# Editing an antibody Fv against a DUF4176 protein

The target is a DUF4176 domain-containing protein from Erysipelotrichales, and the sequence used may be a single domain of it. Its binding site is mostly loops, with some short helical stretches, and mixes charged, polar and aromatic residues.

Target: MLKEGTMVYFLMNGYVMSGQIMNVEGNEKEYTFSIEGYSGCEGPHVIYSNQIHYTVFLSQQEAEKYKDNPQMYLAAYC

Starting Fv: VH: DVQLQESGPSLVKPSQTLSLTCSVTGDSINNYLWSWIRKFPGNRLEYMGYVRSSGSAIYNPSLKSRISITRDTSKNQYYLDLNSVTTEDTATYYCANAEGEYWGQGTLVTVSA VL: DIVLTQSPATLSVTPGNSVSLSCRASQSVYVQLHWYQQKSHESPRLLIKYVRFLESGIPSRFSGSGSGTDFTLSINSVETEDFGMYFCQQQYNDIFTFGGGTKLEIK

Here is the predicted structure of the unmutated complex.
């Protein structure tokens, strides 16, 4: 389970975005969180643990692999 | 491997409370978010709600006044209570984790006089 | 509530042909949409999460596309084991909903 304050990465319009996670609820294998600074954007406000490595990433390098693939975007707009 | 098993009555009379148990083996219920889903005659699925490890629950508004989902970590079980049932609550009831990875086999509950 | 409308209600297909199943949301769910299969007398099975990501063990003939309000499940070269019900499910807000389902049946 990710700890509060962990930096996560996601794609928006071909750019890698980042934010710290907050409001972690759940446990080791199944949990939800929000991303700081993201709550003022259009898009999903509750992120599920099984989104990790699909639409939300744990490193900038991981996210950069998909910057030219809109299908991997979180679909967030700020 | 995580396995889920529903148990409870197969027949409930109108106006009574439908009570079901989901028994979880292979992992602690503290590791997941737990839900109840039902399938009506005619194959329509309804997500009834889920409960978090904190004990807080999120319920379908159509059931909010009648539904309770609770858990007992010492028994590794979680529960559905649905009050004031009618024949329209006849369905197959499934337990599952919220992310839908693990499902019970389902249990048919008929509400009939 | 977010309403998911699946069409067609029933789809008859000869094995070997390809099909597409539609799911339309009453408001944007972005990519928070999943597909389930339910065969007769079985529990629902998660096929695809977040529009396009196949669950482990799901054959590659299944694929998903779309975003926002318009989503498609595609099955390339349908096999006899694929017949059954298909449901979309949104997980955008705390109140999850299922579509009405599409029955895939042999022609």
């Amino acid at each position: 389970m990710l700890k509060e304050g962990t930096m996560v990465y996601f794609l928006m319009n071909g750019y890698v975005m980042s934010g710290q996670i907050m409001n972690v609820e759940g446990n080791e294998k199944e949990y939800t969180f929000s991303i700081e600074g993201y709550s003022g954007c259009e898009g999903p406000h509750v992120i599920y643990s099984n989104q990790i490595h699909y639409t939300v990433f744990l490193s900038q390098q991981e996210a950069e692999k998909y910057k030219d693939n809109p299908q991997m975007y979180l679909a967030a707009y700020c | 491997d995580v396995q889920l098993q529903e148990s409870g009555p197969s027949l409930v009379k109108p106006s009574q409370t439908l009570s079901l148990t989901c028994s979880v083996t292979g992992d602690s219920i503290n590791n997941y978010l737990w839900s109840w889903i039902r399938k009506f005659p005619g194959n329509r699925l309804e997500y009834m709600g889920y409960v978090r490890s904190s004990g807080s629950a999120i319920y379908n508004p159509s059931l909010k006044s009648r539904i309770s989902i609770t858990r007992d970590t010492s028994k590794n079980q979680y529960y559905l209570d649905l009050n004031s049932v009618t024949t329209e609550d006849t369905a197959t009831y499934y337990c599952a984790n919220a992310e839908g990875e693990y499902w019970g086999q389902g249990t048919l509950v008929t509400v009939s006089a | 509530d977010i309403v998911l409308t699946q069409s067609p209600a029933t789809l008859s297909v000869t094995p070997g042909n390809s099909v597409s199943l539609s799911c339309r949301a009453s408001q944007s769910v972005y990519v928070q949409l999943h597909w389930y299969q339910q065969k007769s007398h079985e529990s629902p099975r998660l096929l695809i999460k977040y529009v396009r990501f196949l669950e482990s063990g799901i054959p590659s003939r299944f694929s998903g596309s779309g975003s926002g309000t318009d989503f498609t499940l595609s099955i390339n070269s349908v096999e006899t084991e694929d017949f059954g019900m298909y449901f979309c499910q949104q997980q955008y807000n705390d109140i999850f909903t299922f579509g009405g389902g599409t029955k895939l049946e042999i022609k």

Every structure described here, and every gain, loss or neutral effect, is a computational estimate rather than a measurement. Binder residues carry HC or LC for the heavy or light chain, and unprefixed residues belong to the target. Numbering runs sequentially along each chain and follows no antibody scheme.

In the starting model, the heavy chain meets the target loop around E25 to E30 and reaches S49 and N50. The light chain covers E42 to P44, Y48, N50, Q51, Y54, Q71 and M72. This design serves as the current lead until a round improves on it.

## Round 1: LC Q91→I

LC Q91→I, in CDR-L3, is expected to hurt severely. The glutamine rests against target Y48, whereas the isoleucine variant has no reliable binding pose from which to read contacts. A branched, nonpolar side chain may fit poorly in the space beside that ring, but the cause is uncertain. The edit is dropped.

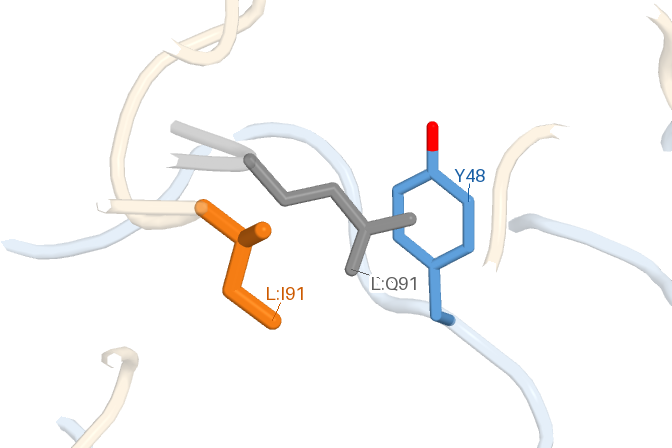
LC Q91→I beside target Y48, with the old side chain in gray, the new one in orange and target residues in blue. Here and below, any dashes link polar atoms that lie close in one sampled model; the text counts only contacts that most of the models share.

## Round 2: HC L33→Y and HC E99→R

Together, HC L33→Y and HC E99→R come out far behind in the prediction. In the current lead, both residues lie against target E30 and hydrogen-bond to it through their backbones, and HC E99 also bonds to S49 and N50.

Arginine might seem a natural replacement for an acid so close to E30, yet the variant cannot be placed on the target with confidence. This round alone cannot say which edit is responsible, and neither is kept.

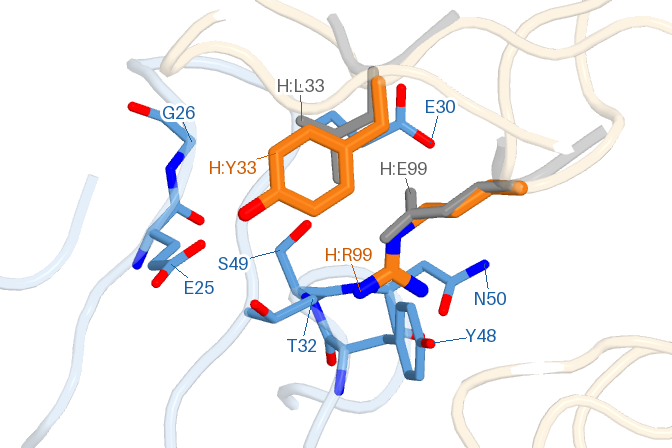
HC L33→Y and HC E99→R, with the variant laid onto the earlier design's pose, near target E25, E30, S49 and N50.

## Round 3: LC R52→L

In CDR-L2, LC R52→L is expected to help. The arginine lies against target Q71, and leucine keeps that contact while adding M72. A compact hydrocarbon side chain plausibly suits the nonpolar methionine better than a long, charged one that has no salt bridge here. This variant becomes the current lead.

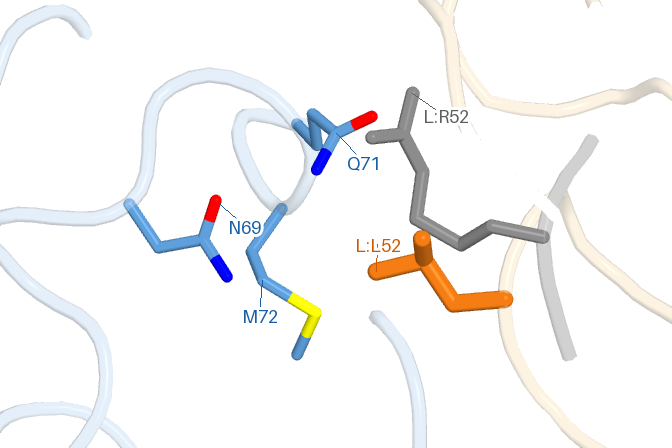
LC R52→L with target N69, Q71 and M72.

## Round 4: HC L33→Y

On its own, HC L33→Y comes out ahead in the prediction. Leucine at this CDR-H1 position contacts only target E30. Tyrosine retains that packing and the backbone hydrogen bond, spreads onto G26 and T32, and hydrogen-bonds to T32 and the backbone of E25.

HC Y32, HC N97 and HC A98 give up some contact with E30, while LC N93 gains a backbone bond to Y48. The broader coverage of the loop probably accounts for the gain, and the edit is carried forward. It also suggests that HC E99→R, alone or in combination, is the problem in round 2.

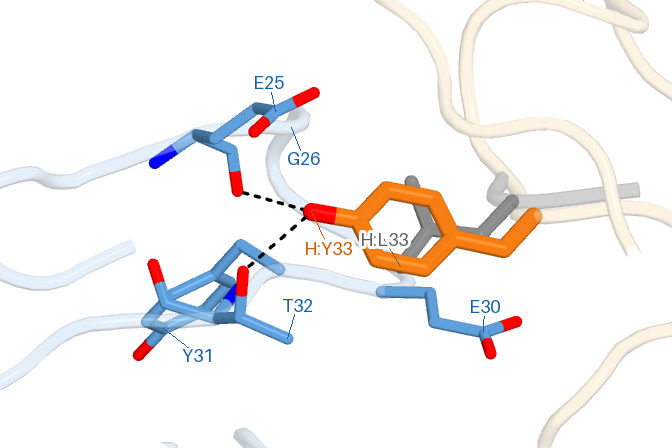
HC L33→Y with target E25, G26, E30, Y31 and T32.

## Round 5: HC Y33→F and HC E99→Y

The pair HC Y33→F and HC E99→Y is expected to help. Without the hydroxyl, HC F33 loses the hydrogen bonds to target E25 and T32, along with its packing on E30. It still covers G26 and T32 and keeps its backbone bond to E30.

In CDR-H3, HC Y99 removes a negative charge from beside E30. It lies against E30, Y48 and N50 and hydrogen-bonds to S49 and the backbone of Y31. Relief of repulsion is a plausible benefit, although HC E101 now sits near E30 and the two edits cannot be credited separately. Both enter the current lead.

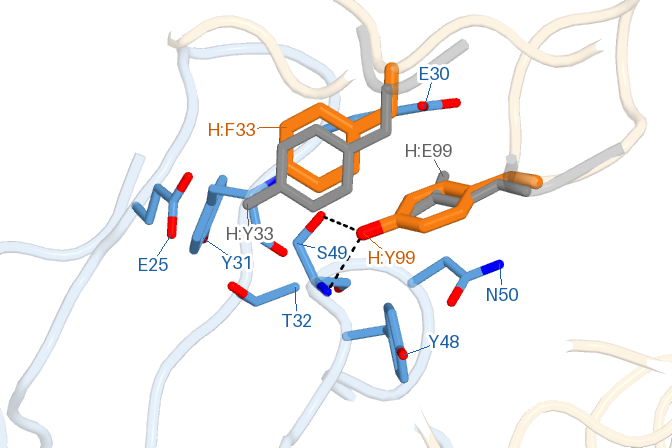
HC Y33→F and HC E99→Y among target E25, E30, Y31, T32, Y48, S49 and N50.

## Round 6: HC Y99→N and LC D94→Y

With HC Y99→N and LC D94→Y, the design comes out ahead in the prediction. The smaller HC N99 gives up the tyrosine's contacts with target Y31, Y48 and S49. It stays against E30 and N50 and bonds to E30 through both backbone and side chain, as suits a neutral amide beside a carboxylate.

In CDR-L3, LC D94 only grazes Y48, whereas LC Y94 settles against the hydrophobic V46. HC F33 also gains packing on E25 and E30. Either edit could supply the improvement, and both are retained.

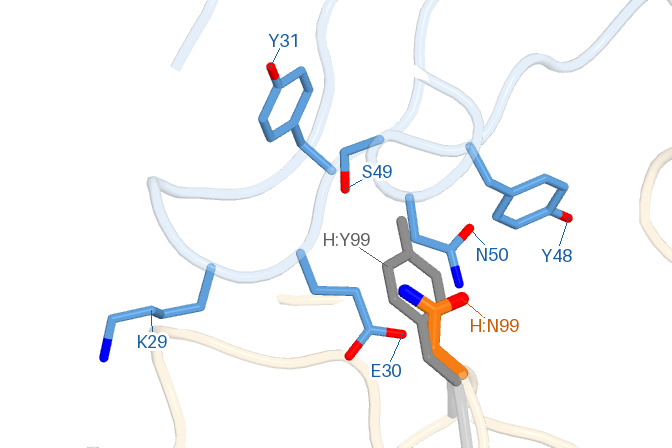
HC Y99→N with target K29, E30, Y31, Y48, S49 and N50.

## Round 7: HC F33→L

Restoring the starting residue with HC F33→L is expected to hurt substantially. Phenylalanine spans target E25, G26 and E30, but leucine keeps only the packing and backbone bond at E30. A new bond from HC S53 to the G26 backbone does not make up the difference. Together with round 4, this suggests that the loop needs the reach and flat face of an aromatic ring. HC F33 stays.

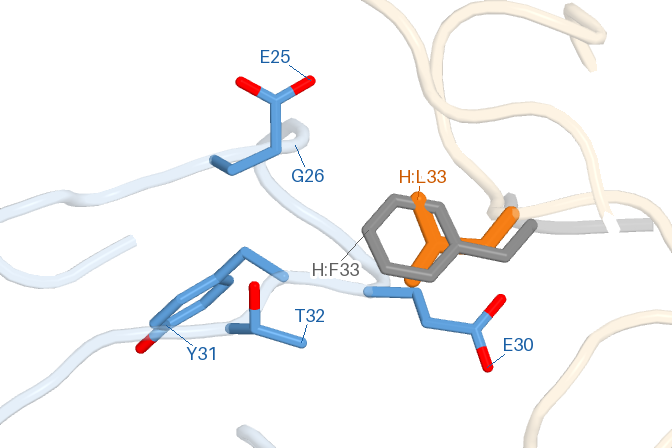
HC F33→L against target E25, G26, E30, Y31 and T32.

## Round 8: HC N30→E

HC N30→E leaves the prediction essentially unchanged. Both residues hydrogen-bond to target N27 through their own backbone, which probably explains why this CDR-H1 position tolerates a longer, charged side chain. The current lead is kept.

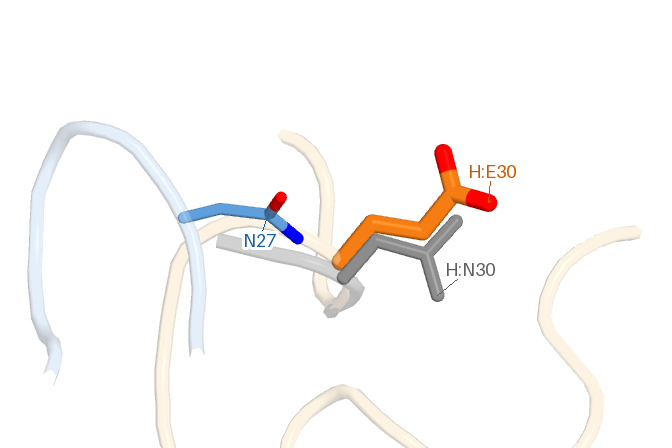
HC N30→E next to target N27.

## Round 9: HC N97→G and LC F96→Y

The variant carrying HC N97→G and LC F96→Y falls far behind in the prediction. HC N97 hydrogen-bonds to target E30, while glycine makes no lasting contact. LC Y96 keeps the phenylalanine's packing on Y48 and adds a hydrogen bond to it.

Elsewhere, HC N99 no longer packs on E30, LC Y30 loses its bond to E42, and HC E101 is no longer close to E30. Glycine may remove a useful partner for E30 and loosen CDR-H3, but the added hydroxyl could also be at fault. Neither edit is adopted.

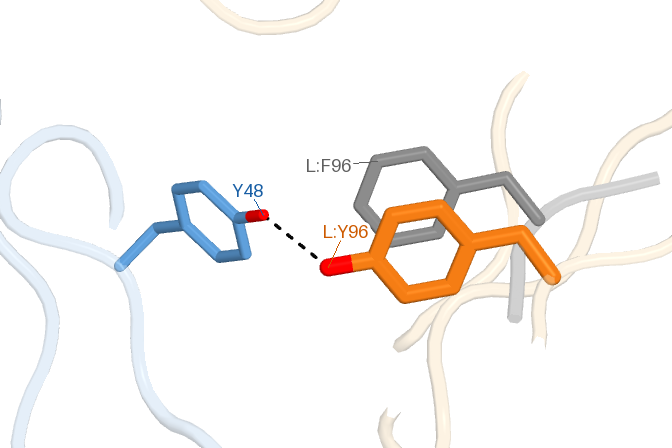
LC F96→Y beside target Y48.

## Round 10: HC S53→T

The CDR-H2 edit HC S53→T is expected to make little difference. Serine only brushes target G26 and N27, and threonine, with its extra methyl group, rests on G26. That added contact appears too modest to matter, so the current lead stands.

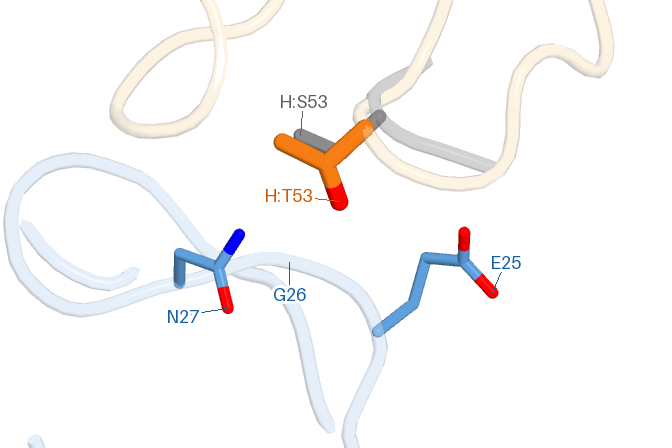
HC S53→T near target E25, G26 and N27.

## Round 11: LC K49→Q and LC Y50→Q

Combining LC K49→Q and LC Y50→Q is expected to hurt. The framework lysine lies against target Y54, and its replacement instead packs on and bonds to N50. LC Q50 keeps the tyrosine's packing on N50 and Q51, bonds to the N50 backbone, and also contacts Y54.

LC Q32 and LC Q91 gain contacts with Q51 and N50, but LC V31 loses T55 and LC L52 loses M72. The new polar contacts may be a poor trade for an aromatic ring and nonpolar packing, though the edits are not tested separately. Both are discarded.

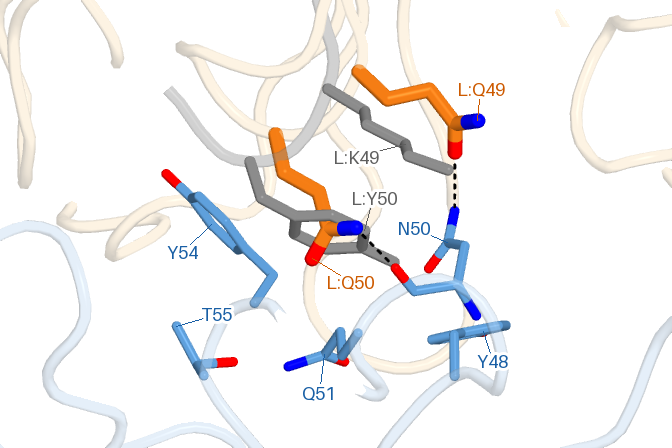
LC K49→Q and LC Y50→Q with target Y48, N50, Q51, Y54 and T55.

## Round 12: LC L52→I

LC L52→I comes out about level in the prediction. Isoleucine covers target Q71 and M72 just as leucine does. This patch seems to favor a medium-sized aliphatic side chain over arginine, with little regard for where it branches. The current lead keeps LC L52.

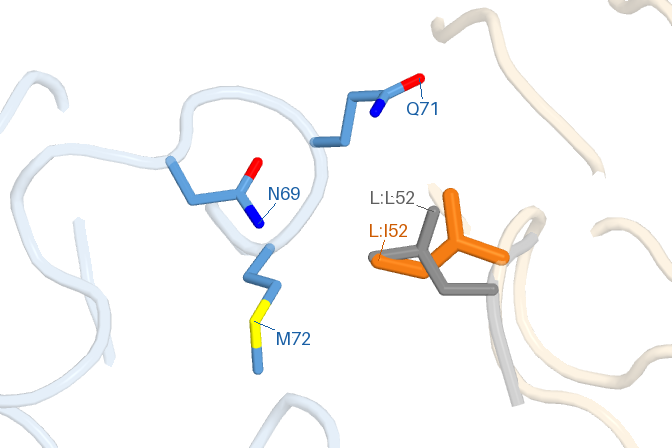
LC L52→I with target N69, Q71 and M72.

## Round 13: HC N99→E and LC Y94→H

HC N99→E with LC Y94→H is expected to hurt badly. The edits replace the amide that bonds to target E30 and the ring that covers V46, and no trustworthy pose emerges.

Glutamate could bring back repulsion with E30, while the smaller, more polar histidine may suit V46 poorly. Earlier designs do adopt a pose with HC E99, so that charge is unlikely to be the whole explanation. The current lead is unchanged.

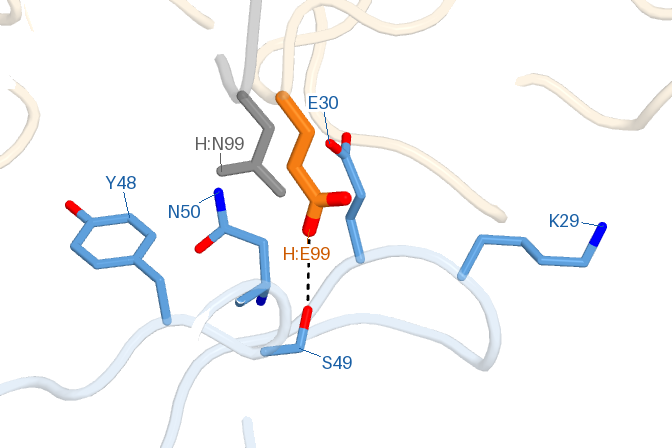
HC N99→E near target K29, E30, Y48, S49 and N50.

## Round 14: HC F33→L and LC Y94→H

The prediction puts HC F33→L plus LC Y94→H far behind. The original rings lie on the target's E25 to E30 loop and on V46, respectively, and without them the binding pose is uncertain. HC F33→L is already costly in round 7 but still yields a defined complex there. The histidine may therefore add to the damage, although it is never tested alone. Both edits are dropped.

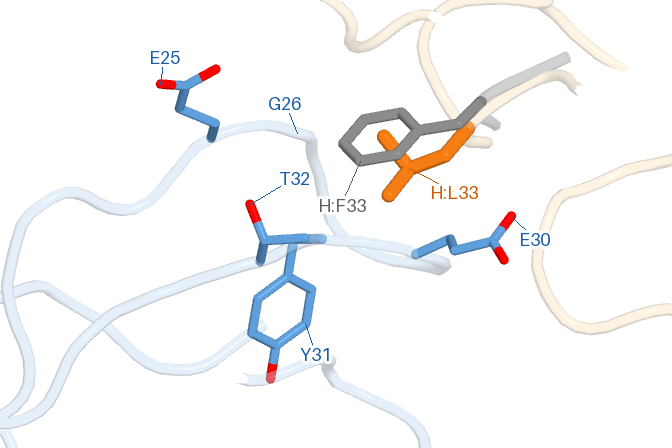
HC F33→L alongside target E25, G26, E30, Y31 and T32.

## Round 15: HC S53→D and LC Y30→F

No clear change is expected from HC S53→D and LC Y30→F. Where serine scarcely reaches the target, HC D53 rests on G26 and bonds to its backbone, but neighboring HC S54 loses its bond to E25.

In CDR-L1, LC F30 lacks the tyrosine's hydrogen bond to E42. It keeps the packing along E42, G43 and P44 and extends to A75 and A76. These gains and losses may cancel, or each may be minor. The current lead remains in place.

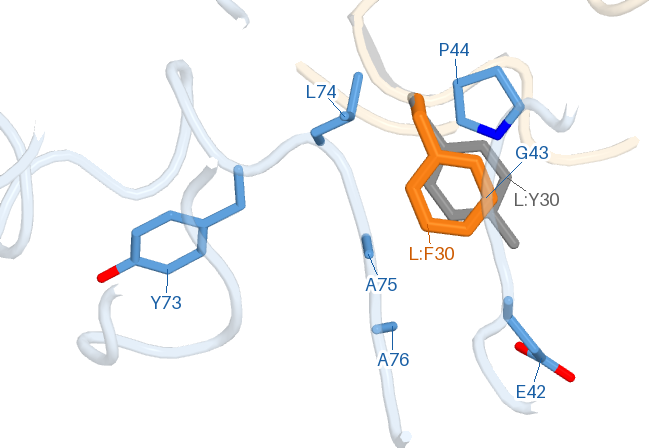
LC Y30→F with target E42, G43, P44, A75 and A76.

## Round 16: LC V31→Y

A large setback is predicted for LC V31→Y in CDR-L1. Valine sits against target T55, whereas tyrosine lies on Q71 and bonds to the backbone of P70. LC L52 then loses M72 and LC G66 loses its backbone bond to Q71, although LC N93 gains contact with V46. The bulky ring appears to disturb its neighbors' fit around Q71 and M72, and the edit is not kept.

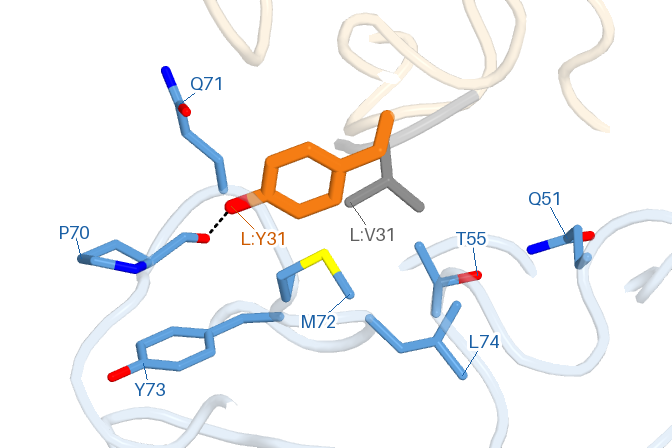
LC V31→Y among target T55, P70, Q71 and M72.

## Round 17: HC N30→D and HC F33→L

Made together, HC N30→D and HC F33→L come out far behind in the prediction. HC D30 preserves the backbone bond to target N27. Leucine again contacts only E30, leaving behind E25 and G26, and LC L52 loses M72. Given rounds 7 and 8, the missing ring is the likelier cause. Neither edit is carried forward.

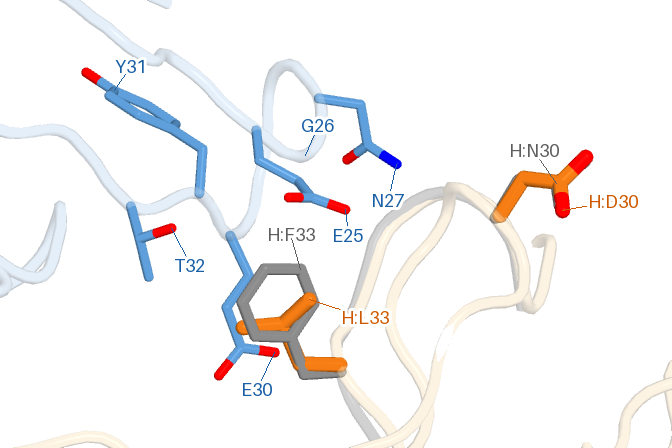
HC N30→D and HC F33→L with target E25, G26, N27, E30 and T32.

## The best design

The design from round 6 is the best overall. It differs from the start by HC L33→F, HC E99→N, LC R52→L and LC D94→Y. It comes out far ahead of the starting Fv in the prediction, and its interface is modelled with confidence.

Final Fv: VH: DVQLQESGPSLVKPSQTLSLTCSVTGDSINNYFWSWIRKFPGNRLEYMGYVRSSGSAIYNPSLKSRISITRDTSKNQYYLDLNSVTTEDTATYYCANANGEYWGQGTLVTVSA VL: DIVLTQSPATLSVTPGNSVSLSCRASQSVYVQLHWYQQKSHESPRLLIKYVLFLESGIPSRFSGSGSGTDFTLSINSVETEDFGMYFCQQQYNYIFTFGGGTKLEIK

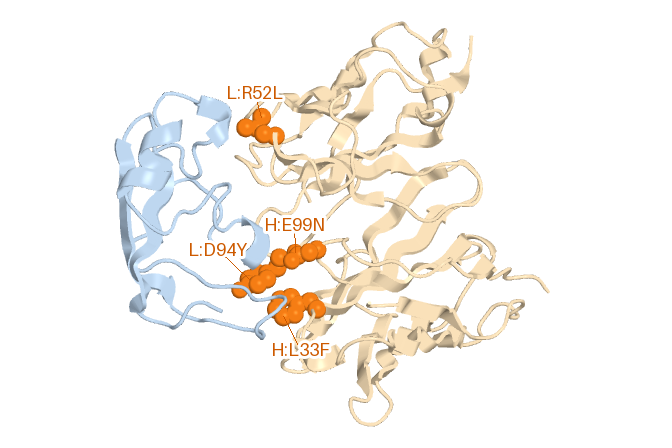
The whole final complex, with the target in pale blue, the binder in pale orange and side chains that differ from the start as orange spheres.

## What this target wants from a binder

On the heavy chain, the predictions favor an aromatic ring at HC 33, covering the target loop from E25 to E30. Around E30 they favor neutral hydrogen-bond donors such as HC N97 and HC N99, although these positions change only in paired edits. The salt bridge from HC D27 to K29 is present in both the starting and final models but is untested. HC 30 and HC 53 tolerate the small or polar replacements that leave the rest of the interface intact.

On the light chain, the predictions favor leucine or isoleucine at LC 52 against Q71 and M72, the small valine at LC 31 against T55, and glutamine at LC 91 against Y48. With weaker support from paired edits, they favor tyrosine at LC 94 over V46, keeping LC K49 and LC Y50 by Y54, N50 and Q51, and keeping LC F96 by Y48. Either tyrosine or phenylalanine appears to serve at LC 30, along E42 to P44.

The predictions argue against leucine at HC 33, arginine at LC 52, tyrosine at LC 31 and isoleucine at LC 91. More tentatively, they disfavor either charge at HC 99, glycine at HC 97 and histidine at LC 94. Throughout, they favor side chains that cover the target without displacing their neighbors, and an added hydrogen bond does not by itself signal a better design.